The target is competence protein ComFB from Tumebacillus.

Target sequence: MKVINLMEQIVEDVLVEHWNNLRLPCDCEICKNDVLALALNALPTRYVSNDKGRMIVQARMMNEQYQADVLRELSRAACVVAVKPSHTSENS

Starting nanobody, numbered sequentially along the chain: QVQLVESGGGMVQPGGSLRLSCAASGFTSDDYIDSWVRRAPGKGPEWVSFIFSDNGETIYADSVKGRFTISRDNAKNTLYLQMNSLKPEDTALYYCARLVIDGYNLSDYWGQGTQVTVSS

Folding the sequences together gives this model.
Amino acid sequence: MKVINLMEQIVEDVLVEHWNNLRLPCDCEICKNDVLALALNALPTRYVSNDKGRMIVQARMMNEQYQADVLRELSRAACVVAVKPSHTSENS
Amino acid sequence: QVQLVESGGGMVQPGGSLRLSCAASGFTSDDYIDSWVRRAPGKGPEWVSFIFSDNGETIYADSVKGRFTISRDNAKNTLYLQMNSLKPEDTALYYCARLVIDGYNLSDYWGQGTQVTVSS
Repeated sequence: MKVINLMEQIVEDVLVEHWNNLRLPCDCEICKNDVLALALNALPTRYVSNDKGRMIVQARMMNEQYQADVLRELSRAACVVAVKPSHTSENS
Repeated sequence: QVQLVESGGGMVQPGGSLRLSCAASGFTSDDYIDSWVRRAPGKGPEWVSFIFSDNGETIYADSVKGRFTISRDNAKNTLYLQMNSLKPEDTALYYCARLVIDGYNLSDYWGQGTQVTVSS
């Protein structure tokens, strides 16, 4: 069976585009993965099984309010990561 | 013209309290994250606390948790940081910052800072 959650790619693309505005202490893969995971767990899933479903979800995700929702959850995740002591700027 | 102006800094003895204020003006978005950031002498910036406009959720650095309280008065467009049980290590220039979420964009705004000095 081929069912995928489109939010994984959509949210990662937004994270990469806005990374510089999120004010994290470092740009290591650990911080990026932590931010992505926290944001994905806070956003609704969008499972699709075919190209028609993909196109419908992608069109809906172009809506300005849904884009703002994704940015807000990414920003919330970045704030959590920014105050956590579990990572340092050793990878800078 | 958007603006963030901090006030309420000063000198205080260890164990004392201060309340910082940050007046926000000119902002049209109601979707933002407010924060306090401090910069101690010879050190880089340290994120102290966040408050979210959408649900009022707060986040604190472990070094201030239980001693500092972030809050916001929406009617006055003013952000606060109540600082209790102050320590010499809290000496820093304190900035308020606002990250505005505007559809497809993030915009970051900063005040000029207010000095807090904790010494005997």

All structures and binding outcomes here are computed predictions, not experimental measurements.

## Variant 1: F50R and L106V

The binder's F50, in CDR2, rests on target C79 and V83, while its L106, in CDR3, contacts target H18, N21, L22 and L71. With F50R and L106V together, the variant is far inferior by the score to the starting design, which remains the incumbent. No reliable pose emerges. Placing a charge on a nonpolar patch may be costly, but neither substitution is tested alone.

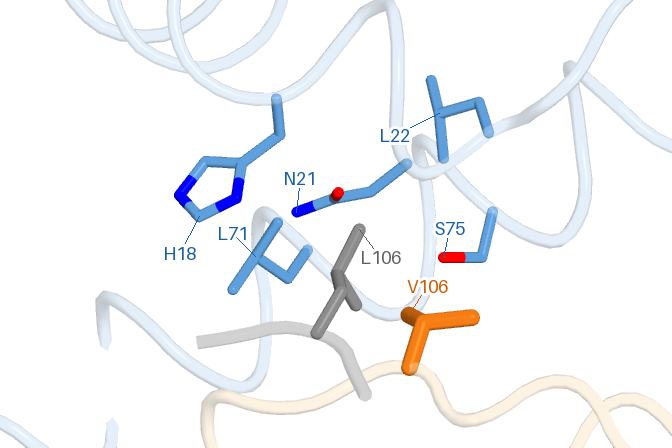
L106V near target H18, N21, L22 and L71, with the old side chain gray, the new one orange and target residues blue. These views use one predicted model apiece and draw its polar contacts as dashes; the description keeps to bonds found in a majority of the models.

## Variant 2: F50Y

F50Y adds a hydroxyl to the binder ring that covers target C79 and V83. The score is essentially unchanged, and F50 stays. Tyrosine keeps both contacts, suggesting that the ring does the work.

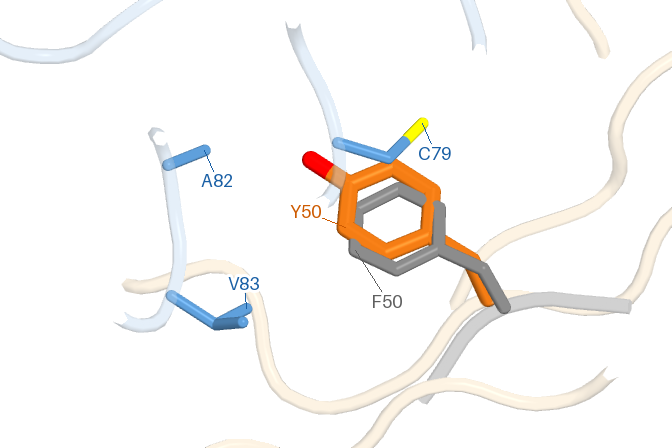
F50Y beside target C79, A82 and V83.

## Variant 3: F52Y

F52Y makes the same change at another CDR2 ring, which lies against target R76 and C79. This variant is inferior by the score. Its pose is uncertain, so contacts cannot explain the cost of the hydroxyl.

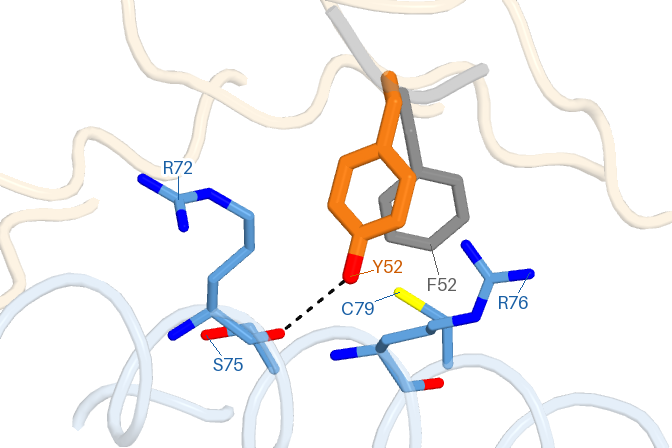
F52Y with target R72, S75, R76 and C79.

## Variant 4: D31I

In CDR1, D31I replaces an aspartate that forms a salt bridge with target R72. Variant and incumbent are about level, and D31 is retained. Isoleucine finds no stable contact; binder D54 also loses its bridge to target R76, and binder I59 its contact with target C79. These interactions appear dispensable in this background.

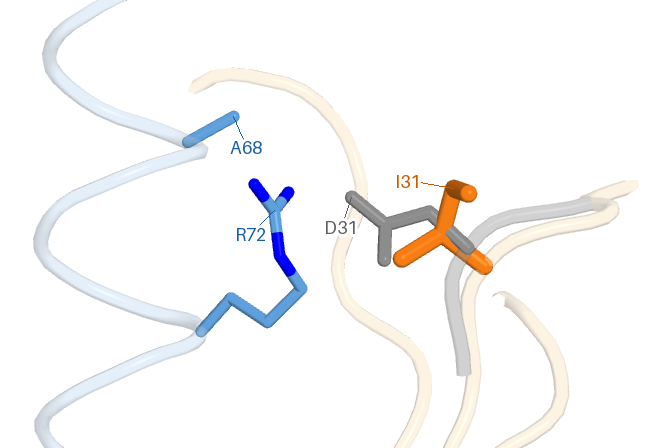
D31I near target A68 and R72.

## Variant 5: D108N

D108N neutralizes a CDR3 residue that lies against target R23 and pairs with its charge. The result is superior by the score and becomes the incumbent. N108 hydrogen-bonds to the backbone of target N21, and binder Y104 gains a bond to the backbone of target E64, although binder D54 loses its packing and salt bridge with target R72. Unlike aspartate, the amide can donate a hydrogen bond, which plausibly explains the gain.

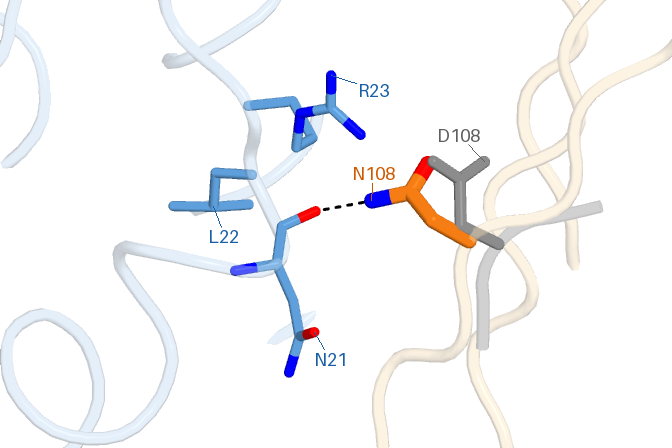
D108N beside target N21, L22 and R23.

## Variant 6: D31L and I101D

D31L removes the CDR1 salt bridge to target R72, and I101D puts an acid where a CDR3 isoleucine contacts target A68 and R72. By the score, the pair is far inferior. The binder cannot be placed with confidence. Partial burial of the new carboxylate is a possible cause, though D31L may contribute.

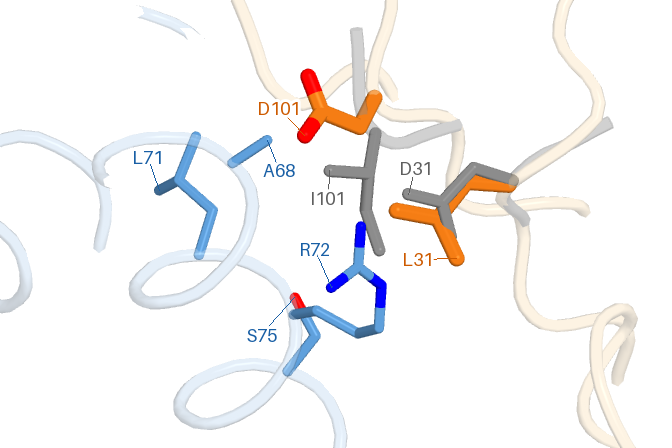
I101D and D31L overlaid on the incumbent's pose, with target A68, L71, R72 and S75.

## Variant 7: I59L and L99R

I59L alters a CDR2 contact with target C79 and V80, while L99R lengthens a CDR3 residue that only grazes target N21 and S75. The combination is superior by the score, and both substitutions carry forward. L59 keeps the same partners, whereas R99 lies against target L22 and hydrogen-bonds to the backbone of target N21 and L22. Binder A61 loses contact with target V83. Arginine's reach and donor groups may explain the gain, but the two effects are not separated.

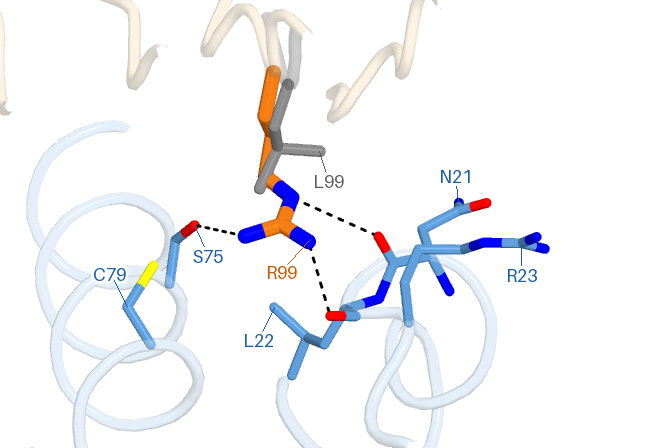
L99R among target N21, L22, R23, S75 and C79.

## Variant 8: D31L

D31L, now alone, replaces the CDR1 aspartate paired with target R72. It proves inferior by the score. Leucine only brushes that arginine, although binder D54 regains a bridge to it. Since D31I is neutral in an earlier background, the cost may reflect side-chain shape or context more than the lost charge alone.

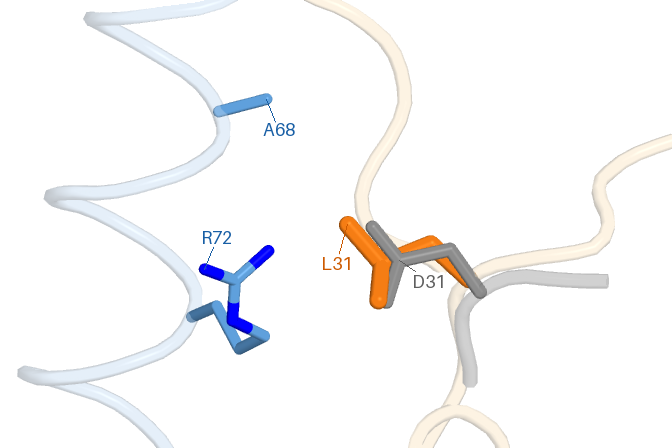
D31L near target A68 and R72.

## Variant 9: N55Y

N55Y enlarges a CDR2 residue that makes marginal contact with target R76. The score ranks this variant inferior to the incumbent. Tyrosine finds no lasting partner, and the contacts offer no clear reason for the decline.

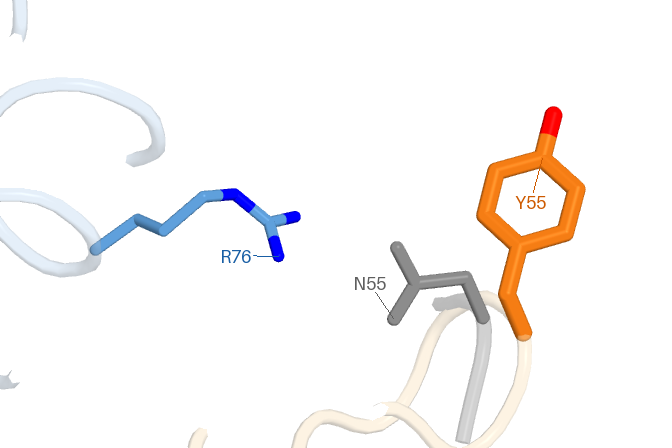
N55Y near target R76.

## Variant 10: Y104F

The binder's Y104, in CDR3, rests on target E64 and Q67 and hydrogen-bonds to the backbone of target M62 and E64. Removing its hydroxyl with Y104F leaves the score about the same, and the incumbent stands. Phenylalanine contacts target M62, E64 and Q67, suggesting that ring packing matters more than those bonds.

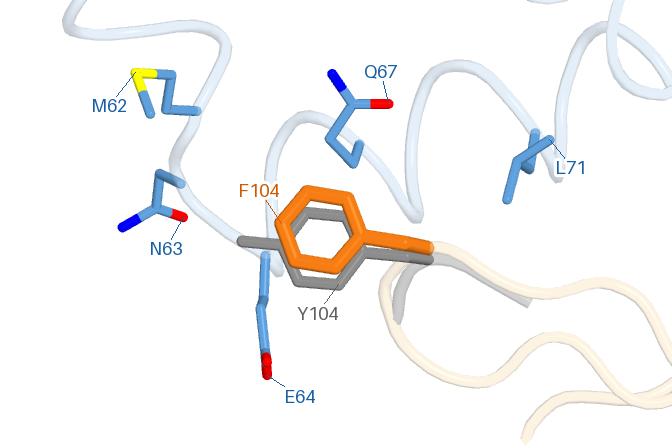
Y104F with target M62, E64, Q67 and L71.

## Variant 11: G103H and Y104W

G103H replaces a CDR3 glycine whose backbone bonds to that of target A68, and Y104W enlarges the neighboring ring on target E64 and Q67. Together they are inferior by the score. H103 contacts target E64, while W104 reaches target V14, M61, Q67, V70 and L71 and bonds through its backbone to target H18. The broader packing may fail to offset the lost hydrogen bonds or glycine's flexibility; neither substitution can be singled out.

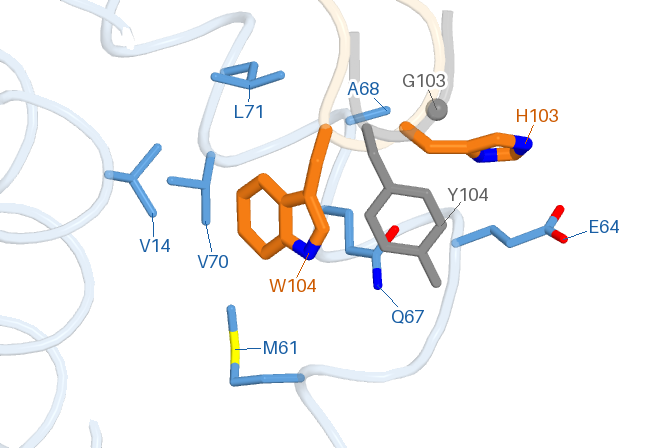
Y104W and G103H among target V14, M61, E64, Q67, A68, V70 and L71.

## Variant 12: D54T

D54T removes a CDR2 acid that, in the incumbent, touches target R72 and forms a salt bridge with target R76. The variant is inferior by the score. Threonine retains only a glancing contact with R72, so a negative charge probably suits this basic patch better.

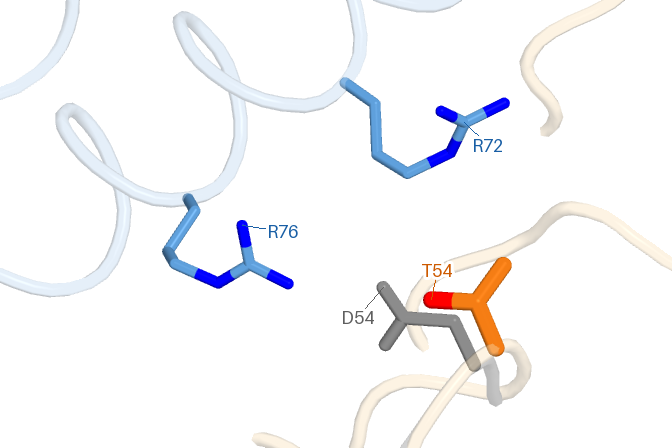
D54T beside target R72 and R76.

## Variant 13: F52L

F52L exchanges the CDR2 ring on target R76 and C79 for a smaller, branched side chain. The outcome is far inferior by the score. Leucine still meets R76 but no longer C79, suggesting that the flat phenyl ring is better shaped to span both.

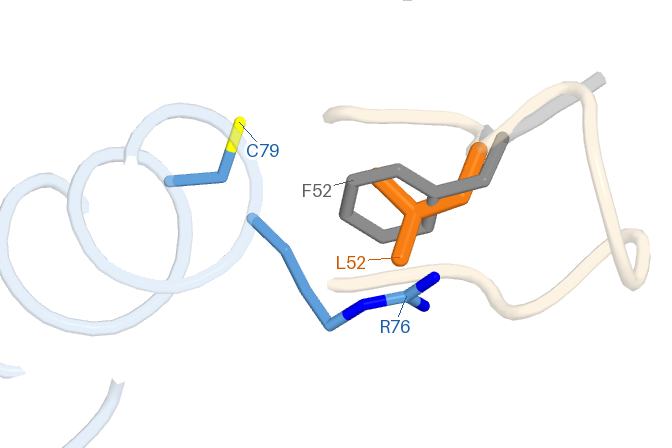
F52L with target R76 and C79.

## Variant 14: I101Q

I101Q introduces an amide at the CDR3 position touching target A68 and R72. Superior by the score, this variant becomes the incumbent. Q101 lies along target L71 and R72 and hydrogen-bonds to the backbone of target A68. Glutamine probably fits because it combines packing with a donor group, which the isoleucine and aspartate side chains lack.

Other contacts shift too. Binder W47 gains target P25, and binder Y104 gains target V14 while losing its bond to target M62. Binder R99 trades its bond to target N21 and its packing on target L22 for a bond to the backbone of target S75.

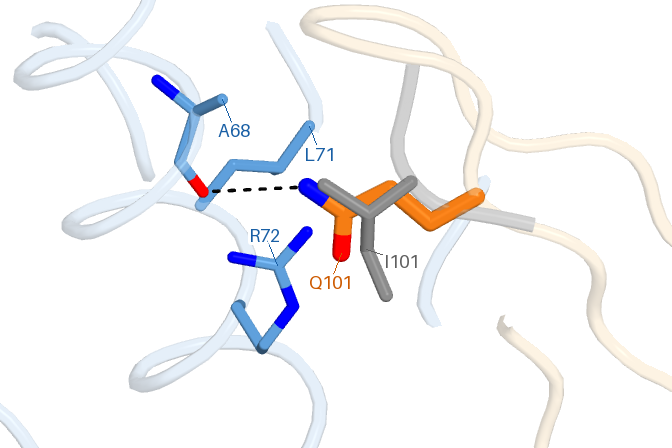
I101Q beside target A68, L71 and R72.

## Variant 15: F52V and L106H

F52V shrinks the CDR2 residue on target R76 and C79, and L106H replaces the CDR3 leucine now against target N21 and L71. By the score, the double substitution is inferior. V52 has no persistent contact, and H106 meets target L71 and S75. Binder I33, W47 and F50 pick up target R76, V83 and V80, respectively, while binder F50 leaves target A82 and binder L59 leaves target C79. Loss of the ring is a plausible cause, consistent with F52L, but the effect of L106H is unresolved.

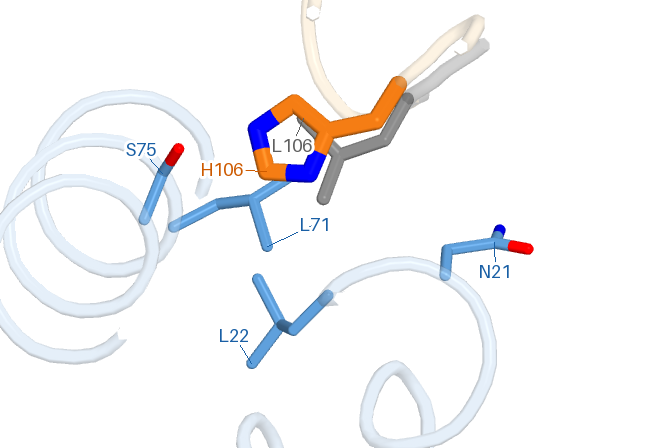
L106H among target N21, L22, L71 and S75.

## Variant 16: F50W

F50W enlarges the CDR2 ring that now spans target C79, A82 and V83. It is inferior to the incumbent by the score. Tryptophan contacts C79 and bonds to its backbone but gives up A82 and V83, so the larger ring probably fits this patch less well.

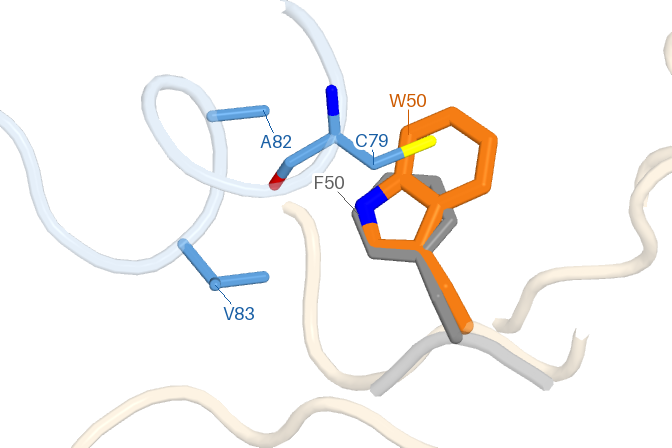
F50W beside target C79, A82 and V83.

## Variant 17: N108L

N108L replaces the CDR3 amide that bonds to the backbone of target N21 and rests on target R23. The substitution is inferior by the score. Leucine preserves the R23 contact but cannot form the hydrogen bond, supporting the inference that this position benefits from a donor.

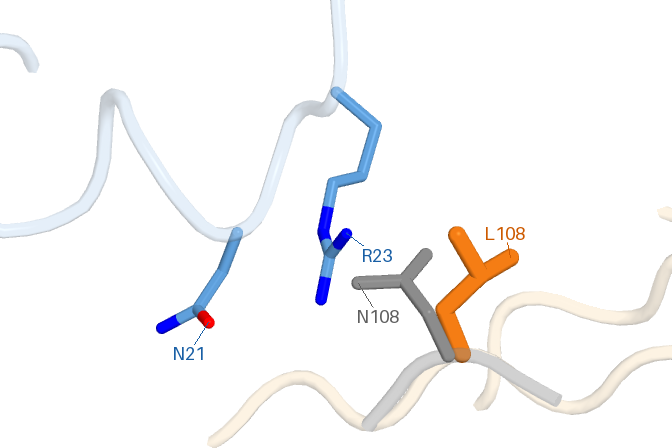
N108L near target N21 and R23.

## The final design

The best design is variant 14, which carries I59L, L99R, I101Q and D108N. It is far superior to the start by the score, and its interface is predicted with confidence.

Final sequence: QVQLVESGGGMVQPGGSLRLSCAASGFTSDDYIDSWVRRAPGKGPEWVSFIFSDNGETLYADSVKGRFTISRDNAKNTLYLQMNSLKPEDTALYYCARRVQDGYNLSNYWGQGTQVTVSS

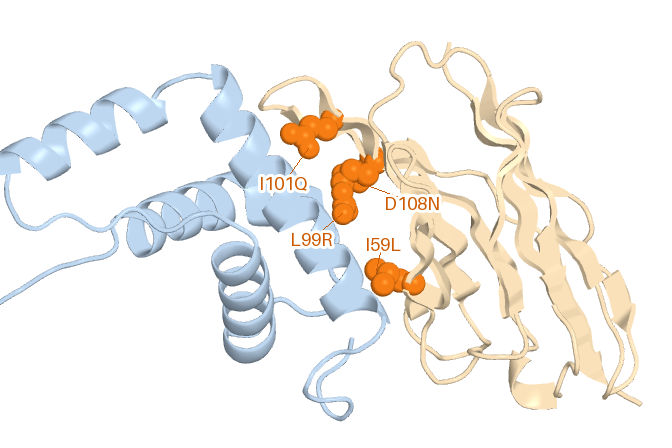
The final complex, with the target pale blue, the binder pale orange and side chains that differ from the start as orange spheres.

## What the target favors

The predictions favor nonpolar packing on the target helix around C79, V80, A82 and V83, supplied by binder I33, W47, F50, F52 and L59. Position 52 does best with phenylalanine, while position 50 accepts phenylalanine or tyrosine. Nearby, binder acids D31, D54 and E57 pair with target R72 or R76; the evidence supports keeping D54, is mixed for D31 and leaves E57 untested.

In CDR3, the favored side chains donate hydrogen bonds to the target backbone: glutamine at 101, asparagine at 108 and arginine at 99, the last tested only alongside I59L. Tyrosine or phenylalanine serves at 104, and the retained leucine at 106 covers target N21 and L71.

For predicted binding, the changes to avoid are tryptophan at 50, tyrosine or a smaller aliphatic residue at 52, threonine at 54, tyrosine at 55, and leucine at 31 or 108. Charges at the packing positions 50 and 101 are also suspect, although each is tested only with a second substitution.